Target, arsenate-mycothiol transferase ArsC1: MKILFLCTGNSCRSILSEVLFNNRAPAGWKAFSAGSKPSGIVHPFTLKTLENLGLSTEGLFSKHIDDCEQYQPDVVITVCDQAAQEACPLYLGAAIKAHWGLSDPSHLNLPEIEKLQEFQKTIDHINRRLDVLFSLDVKQLPRAELIAEINKISNIG

Starting binder, an 86-residue minibinder: MSEEERERIKREIERIQKKTQRIMREMERIRKRFKREMKRLMEKGLGEDSPEFKRLRKKHKRVMKEFRKERERLQREMQRLMKLLL

Structure prediction before any mutation:
């Protein structure tokens, strides 16, 4: 199963979602991330937080959603409210769509320690949702039930 | 690391970021141009199966691939420099 995480800037929340997914994903599962108006930079605190967790930051790029056409994702998950209101490209027409909103941990001008704590809260939130996603028996669920289960995950806070 | 070295690294990051933004703006112009050219072919009845449409799509993929490679090279260098500040 291939998942595309979307956020407008593709610098923080969608990058975190991609990396945390790929760190825990079952064999044959893969995540990517993109944005409709990519910032062109992965946020420094995104990089620092991931490295503090011992996770690789190699190959992480802020990129446009159209750059992901070659991956042909099966599921598209928006993680910021702005991205949820944007039109999807045609190549994603058949993909399952869901919205797993996340608070922006980079929003406030906080001292470094407090900002890293906000990033950890976002990571914990993503991981709670991934726990449920990876528990789904995708091969045995009919598509309509799979869509419903993926969308219910948004309710996990 | 000295404050002078830290400031030099920050300036280099800013330089690379500006260059990355310029590349990304050019990629957006190319996307818009491709969409217009594709629409024009479709209006002439030259759909996705036509040789003209296929050549256009292939050319667009080749051009975008080169820009993506350069953007990714710049982002890797920027990440390398950011790690020095962490």
């Amino acid at each position: 199963m291939k998942i595309l995480f979307l956020c407008t800037g593709n610098s923080c929340r969608s990058i975190l979602s991609e990396v945390l997914f790929n760190n825990r994903a079952p064999a044959g599962w893969k995540a990517f991330s993109a944005g409709s108006k990519p910032s062109g930079i992965v946020h420094p605190f995104t990089l620092k937080t991931l490295e503090n967790l011992g996770l690789s930051t190699e190959g992480l790029f802020s990129k446009h959603i159209d750059d992901c056409e070659q991956y042909q994702p099966d599921v598209v998950i928006t993680v910021c409210d702005q991205a949820a209101q944007e039109a999807c490209p045609l190549y994603l027409g058949a993909a399952i769509k869901a919205h797993w909103g996340l608070s922006d941990p980079s929003h406030l001008n906080l001292p470094e320690i407090e900002k890293l704590q906000e990033f950890q809260k976002t990571i914990d939130h993503i991981n709670r949702r991934l726990d449920v996603l990876f528990s789904l028996d995708v091969k045995q669920l009919p598509r309509a039930e799979l869509i419903a289960e993926i969308n219910k995950i948004s309710n996990i806070g | 690391m000295s404050e002078e070295e830290r400031e030099r690294i920050k300036r280099e990051i800013e330089r690379i970021q500006k260059k990355t933004q310029r590349i990304m703006r050019e990629m957006e112009r190319i996307r818009k141009r491709f969409k217009r050219e594709m629409k024009r072919l479709m209006e002439k009845g030259l759909g996705e199966d036509s040789p003209e449409f296929k050549r256009l799509r292939k050319k667009h993929k080749r051009v975008m691939k080169e820009f993506r490679k350069e953007r990714e090279r710049l982002q890797r260098e920027m990440q390398r420099l950011m790690k020095l500040l962490l």

The target site includes a loop stretch from Pro38 to Val42, a helical patch bearing Pro44, Leu47, Lys48 and Glu51, a loop from Leu60 to His64, and the acidic pair Asp66 and Asp67. The binder meets it with two helices. Every structure and binding effect here is computed, not measured. Each step makes substitutions in the binder and is compared with the incumbent, the best design so far.

Problem: What do Gln21Asp, Arg31Phe and Glu72Arg do to the starting design?

Solution: They are predicted to be very harmful. In helix 1, Gln21 hydrogen-bonds to the backbone of target Ser39, while Arg31 lies against target His64 and forms salt bridges with Asp66 and Asp67. In helix 2, Glu72 rests on target Phe61. The variant has no reliable placement, so its contacts are unknown. Aspartate is shorter than glutamine and phenylalanine cannot pair with acids, so either could contribute.

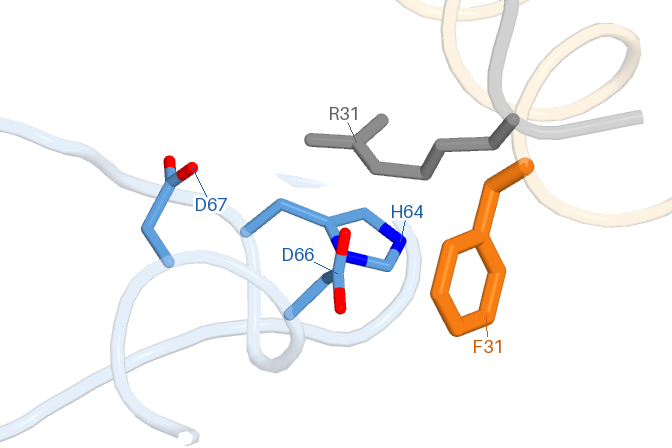
Arg31Phe is shown by target His64, Asp66 and Asp67, with the old side chain gray, the new one orange and the target blue. These views use one predicted model apiece and draw its polar contacts as dashes; the text goes by what most predictions agree on, which may be fewer bonds.

Problem: How do Arg31Ala, Arg57Phe and Arg76Gly fare?

Solution: The predicted effect is strongly negative, and the binding mode becomes uncertain. The binder loses arginines that pair with the target's acids (31), graze its Glu69 (57) and lean on its Phe61 (76). Glycine may also loosen helix 2.

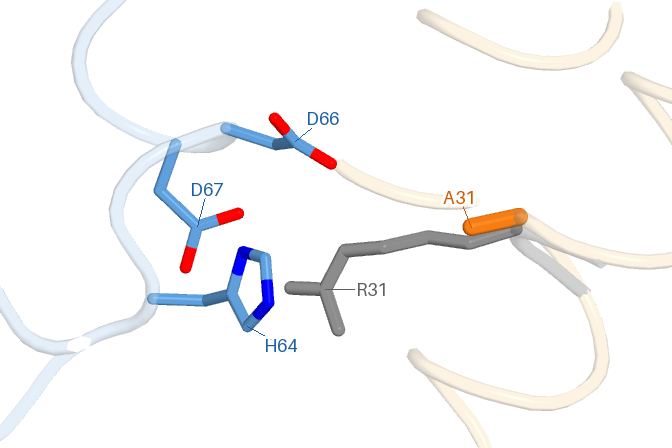
Arg31Ala, laid onto the earlier pose, appears with target His64, Asp66 and Asp67.

Problem: What follows from Arg71Ile, Gln75Ser and Lys83Pro, all in helix 2?

Solution: This step is computed to be unfavorable, with no dependable pose. Arg71 and Lys83 form salt bridges with target Asp67 and Glu51, and Gln75 hydrogen-bonds to the backbone of target Ser62. The replacements give up charge or reach, and proline tends to break helices.

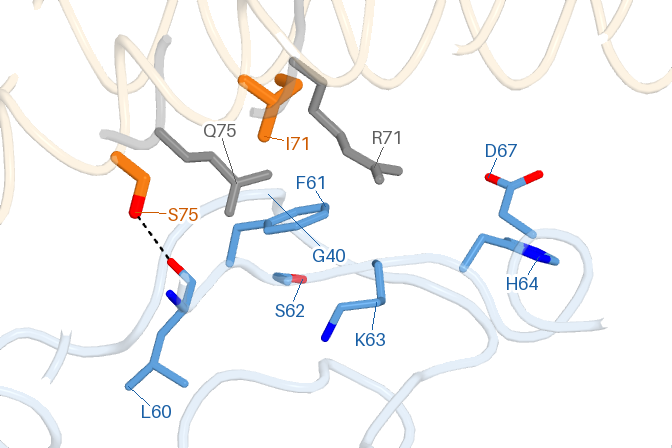
Arg71Ile and Gln75Ser are drawn with target residues including Phe61, Ser62, Lys63 and Asp67.

Problem: What about Arg31Lys with Lys83Arg?

Solution: The pair is predicted to be highly damaging, and the binder finds no clear position. Both sites keep the positive charge that pairs them with target acids, so charge alone appears insufficient. Arginine's broad, flat tip may fit target Asp66 and Asp67 better than lysine's, though Lys83Arg could also be responsible.

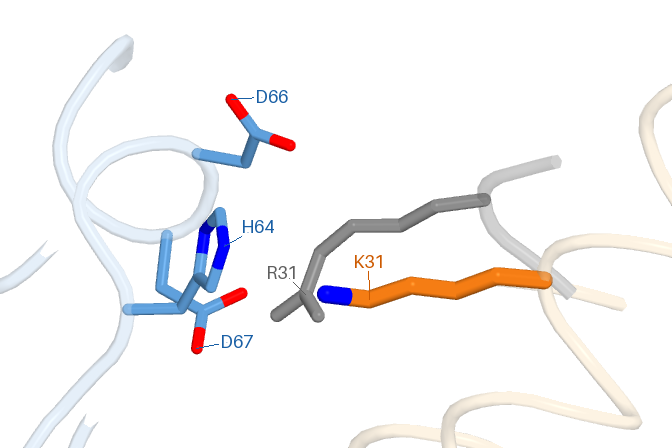
Arg31Lys is shown near target His64, Asp66 and Asp67.

Problem: How does the binder respond to Met27Asn, Arg31Thr and Glu72Phe?

Solution: The combination is computed to be very unfavorable. Met27 only brushes target Asp67, but threonine cannot reproduce Arg31's salt bridges. An aromatic at 72 might seem suited to target Phe61, yet no trustworthy complex emerges to show that pairing.

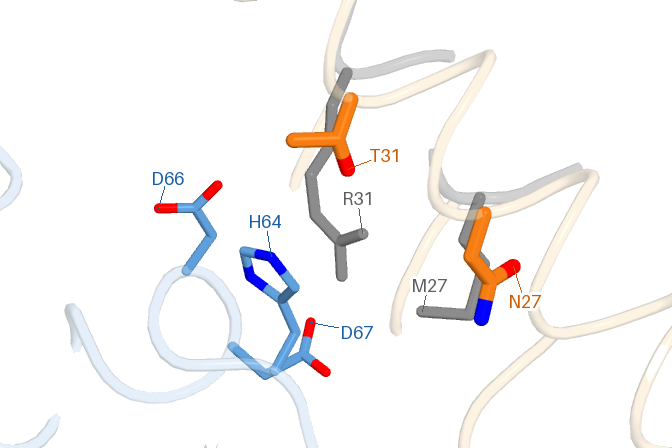
Arg31Thr and Met27Asn appear with target His64, Asp66 and Asp67.

Problem: What results from Glu72Gln and Leu86Met?

Solution: The predicted effect is sharply negative, and the pose is unresolved. Glu72 lies on target Phe61, and Leu86, at the binder's tip, on target Lys48. Both substitutions roughly preserve size, and these contacts do not explain so large a loss.

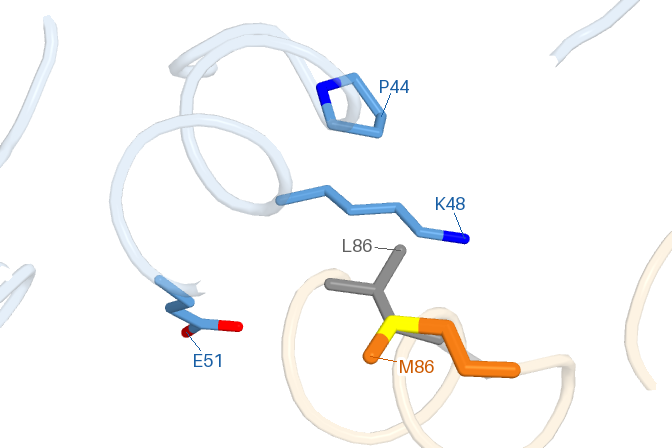
Leu86Met is drawn beside target Pro44, Lys48 and Glu51.

Problem: Where do Gln75Leu, Gln79Leu and Leu86Tyr lead?

Solution: They are predicted to be severely harmful, leaving no credible pose. The glutamines hydrogen-bond to the target backbone, Gln75 at Ser62 and Gln79 at Leu60, which leucine side chains cannot do. Tyrosine also adds bulk near target Lys48. The individual effects cannot be separated.

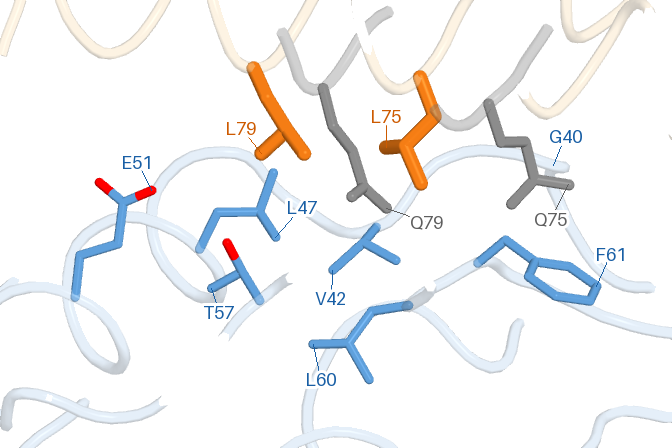
Gln79Leu and Gln75Leu are shown with target residues including Val42, Leu47, Leu60 and Phe61.

Problem: What is the effect of Gln17Ala, Arg31Glu and Leu86Met?

Solution: This set is predicted to be very damaging, again without a settled placement. Gln17 makes only glancing contact with target Ile41. Glutamate at 31 would face target Asp66 and Asp67, making charge repulsion a plausible cause.

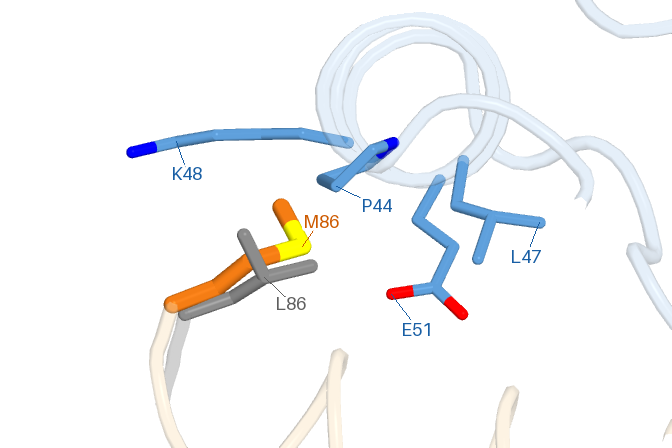
Leu86Met, laid onto the earlier pose, appears with target Pro44, Leu47, Lys48 and Glu51.

Problem: How do Arg31Ser, Glu72Val and Gln75Thr compare with the incumbent?

Solution: They are computed to be strongly unfavorable, and the docking is uncertain. Short side chains replace long ones that reach the target's acidic pair, Phe61 and Ser62. Valine and threonine also suit helices relatively poorly.

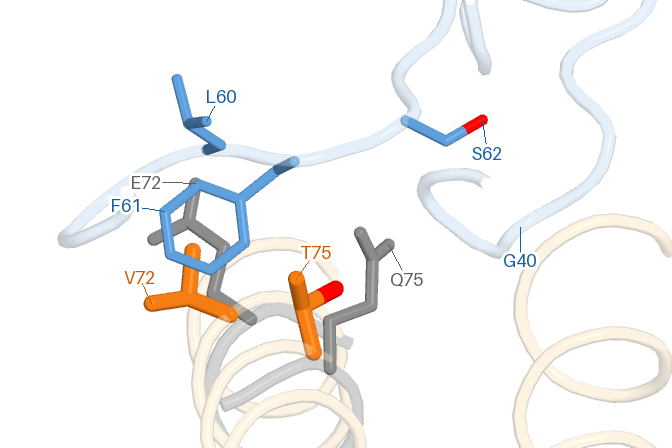
Gln75Thr and Glu72Val, laid onto the earlier pose, are drawn with target Gly40, Leu60, Phe61 and Ser62.

Problem: What do Arg68Ile and Met82Phe bring to helix 2?

Solution: They are predicted to be highly advantageous, and both enter the incumbent. Ile68 touches target Asp67 as the arginine did, and that arginine had no salt bridge to lose. Phe82 retains methionine's contacts with target Ile41 and Pro44, while Gln75 gains packing against target Ser62. A broad, rigid ring may cover this nonpolar patch better, but neither substitution is tested alone.

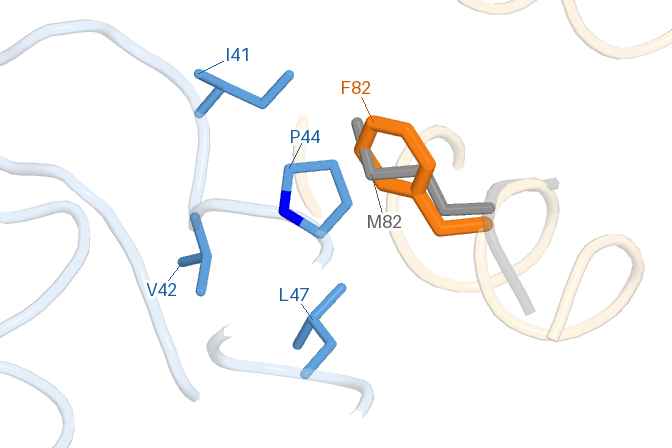
Met82Phe is shown against target Ile41, Val42, Pro44 and Leu47.

Problem: What happens with Gln75His and Phe82Leu?

Solution: The predicted effect is heavily negative, with no reliable pose. Gln75 fits against target Gly40, Phe61 and Ser62, where a stiffer histidine may miss the backbone hydrogen bond. Leucine offers target Ile41 and Pro44 less surface than phenylalanine. Either could matter.

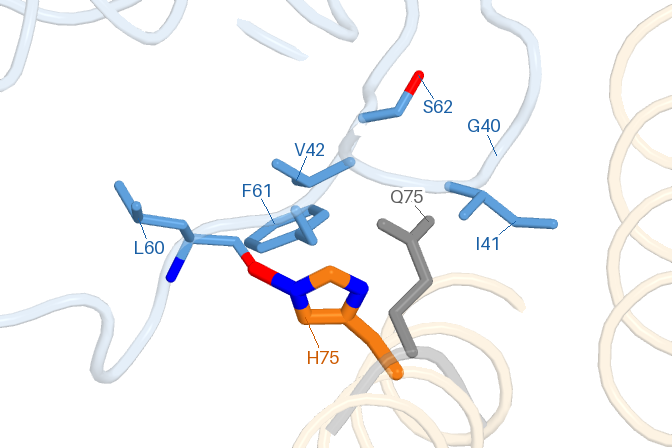
Gln75His appears with target residues including Gly40, Phe61 and Ser62.

Problem: What comes of Phe53Gly, Gln79Ile and Leu86Met?

Solution: Together they are predicted to be helpful, and all are carried forward. Position 53 in helix 2 has no lasting target contact before or after. Ile79 gives up the hydrogen bond to target Leu60, keeps Leu47 and adds Val42. Met86 adds target Leu47 to its Lys48 contact, and Lys83 now touches target Thr57. Fuller nonpolar packing may explain the gain. Leu86Met also appears in earlier losing steps, so its value may depend on its companions.

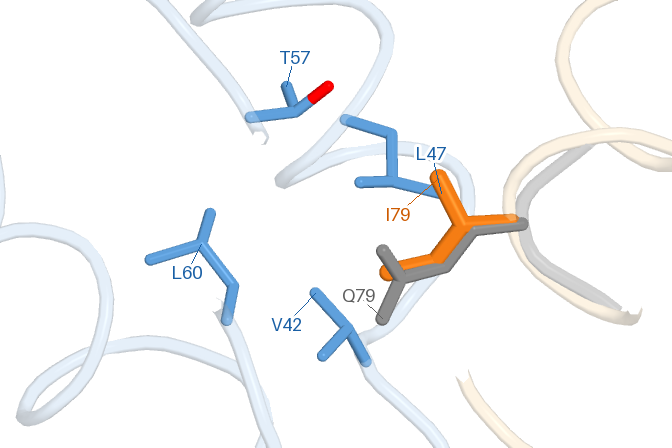
Gln79Ile is drawn with target Val42, Leu47, Thr57 and Leu60.

Problem: How do Ile16Leu, Arg71Asn and Glu77Gln affect the design?

Solution: They are predicted to be tolerated, with little net change, and the incumbent stays. Positions 16 and 77 have no persistent target contact. Asn71 loses arginine's packing on target Lys63 and salt bridge to Asp67, merely skimming Phe61 and Ser62. Binder Arg76 and Met78 lose contacts, while Ile79 reaches target Leu60 and Met86 reaches Glu51. The salt bridge thus seems dispensable here.

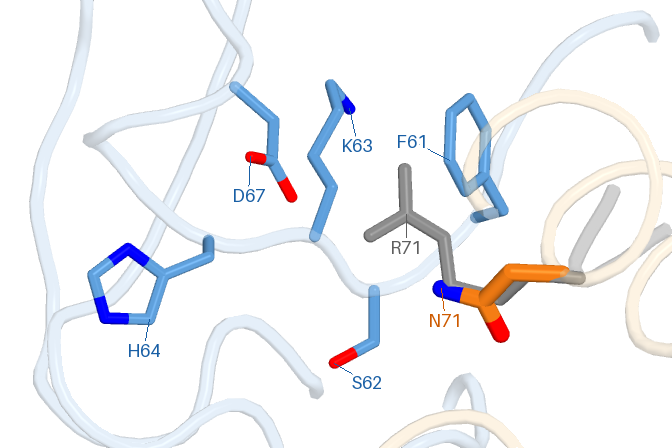
Arg71Asn is shown with target Phe61, Ser62, Lys63, His64 and Asp67.

Problem: What do Arg57His, Glu72Gln and Met78Leu do?

Solution: This step is computed to be unfavorable. Binder position 57 has no stable target contact either way, and Gln72 still rests on target Phe61. Leu78 only grazes target Ile41, where methionine packs. Ile68 leaves target Asp67, and Arg71 trades target Lys63 and Asp67 for a hydrogen bond to the Ser62 backbone.

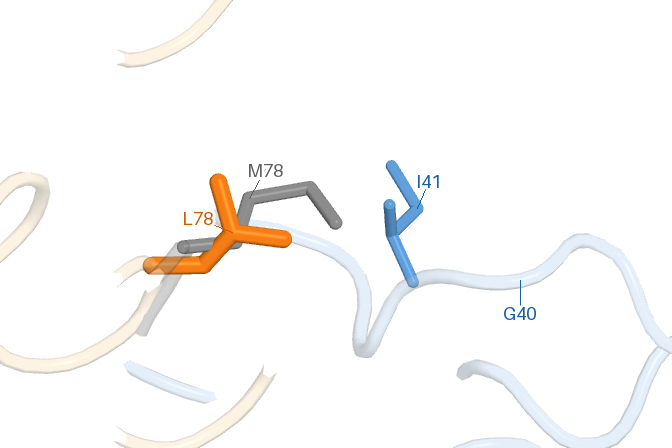
Met78Leu appears beside target Gly40 and Ile41.

Problem: What about Glu72Gln and Met78Leu alone?

Solution: The pair is predicted to be harmful, so the previous loss does not require Arg57His. Gln72 keeps target Phe61, but Leu78 has no steady contact, and Gln17 now packs against target Ile41. Ile68 and Arg71 again leave target Asp67, with Arg71 moving to Phe61 and Ser62. Leucine may lack methionine's reach, or neutralizing Glu72 may shift nearby side chains.

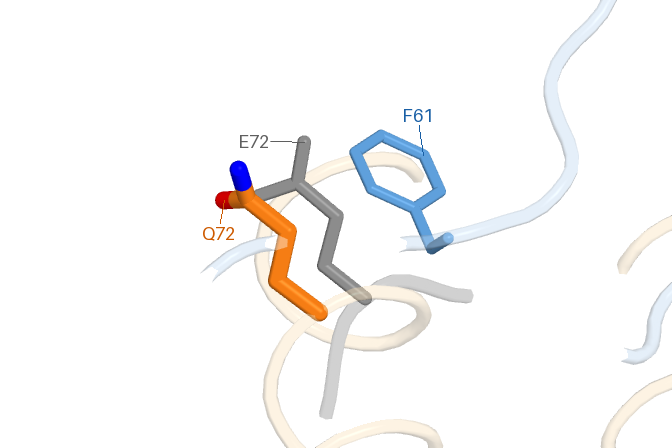
Glu72Gln is drawn against target Phe61.

The best design overall carries Phe53Gly, Arg68Ile, Gln79Ile, Met82Phe and Leu86Met. It is predicted to be far better than the start, with a confidently modelled interface.

Final binder: MSEEERERIKREIERIQKKTQRIMREMERIRKRFKREMKRLMEKGLGEDSPEGKRLRKKHKRVMKEFIKERERLQREMIRLFKLLM

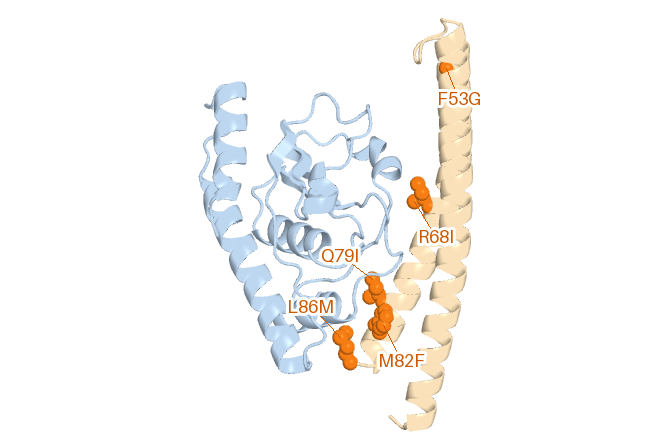
The final complex shows the target in pale blue, the binder in pale orange and the side chains that differ from the start as orange spheres.

The predictions favor nonpolar coverage of target Ile41, Val42, Pro44 and Leu47, using flexible Met78 and Met86, branched Ile79 and aromatic Phe82. They favor positive side chains opposite the target's acids: Arg31 at Asp67, Lys35 at Asp66 and Lys83 at Glu51. Position 68 accepts isoleucine, and Arg71 appears replaceable. Along the target's loops, the favored design keeps Met24 against Pro38 to Gly40, Glu72 on Phe61, and Gln21 and Gln75 hydrogen-bonded to the backbones of Ser39 and Ser62.

The predictions argue against replacing Arg31, Glu72 or Gln75, using leucine at 78 or 82, or putting proline at 83. Every variant with one of these changes fares worse, although each also carries other substitutions, so no single cause is established.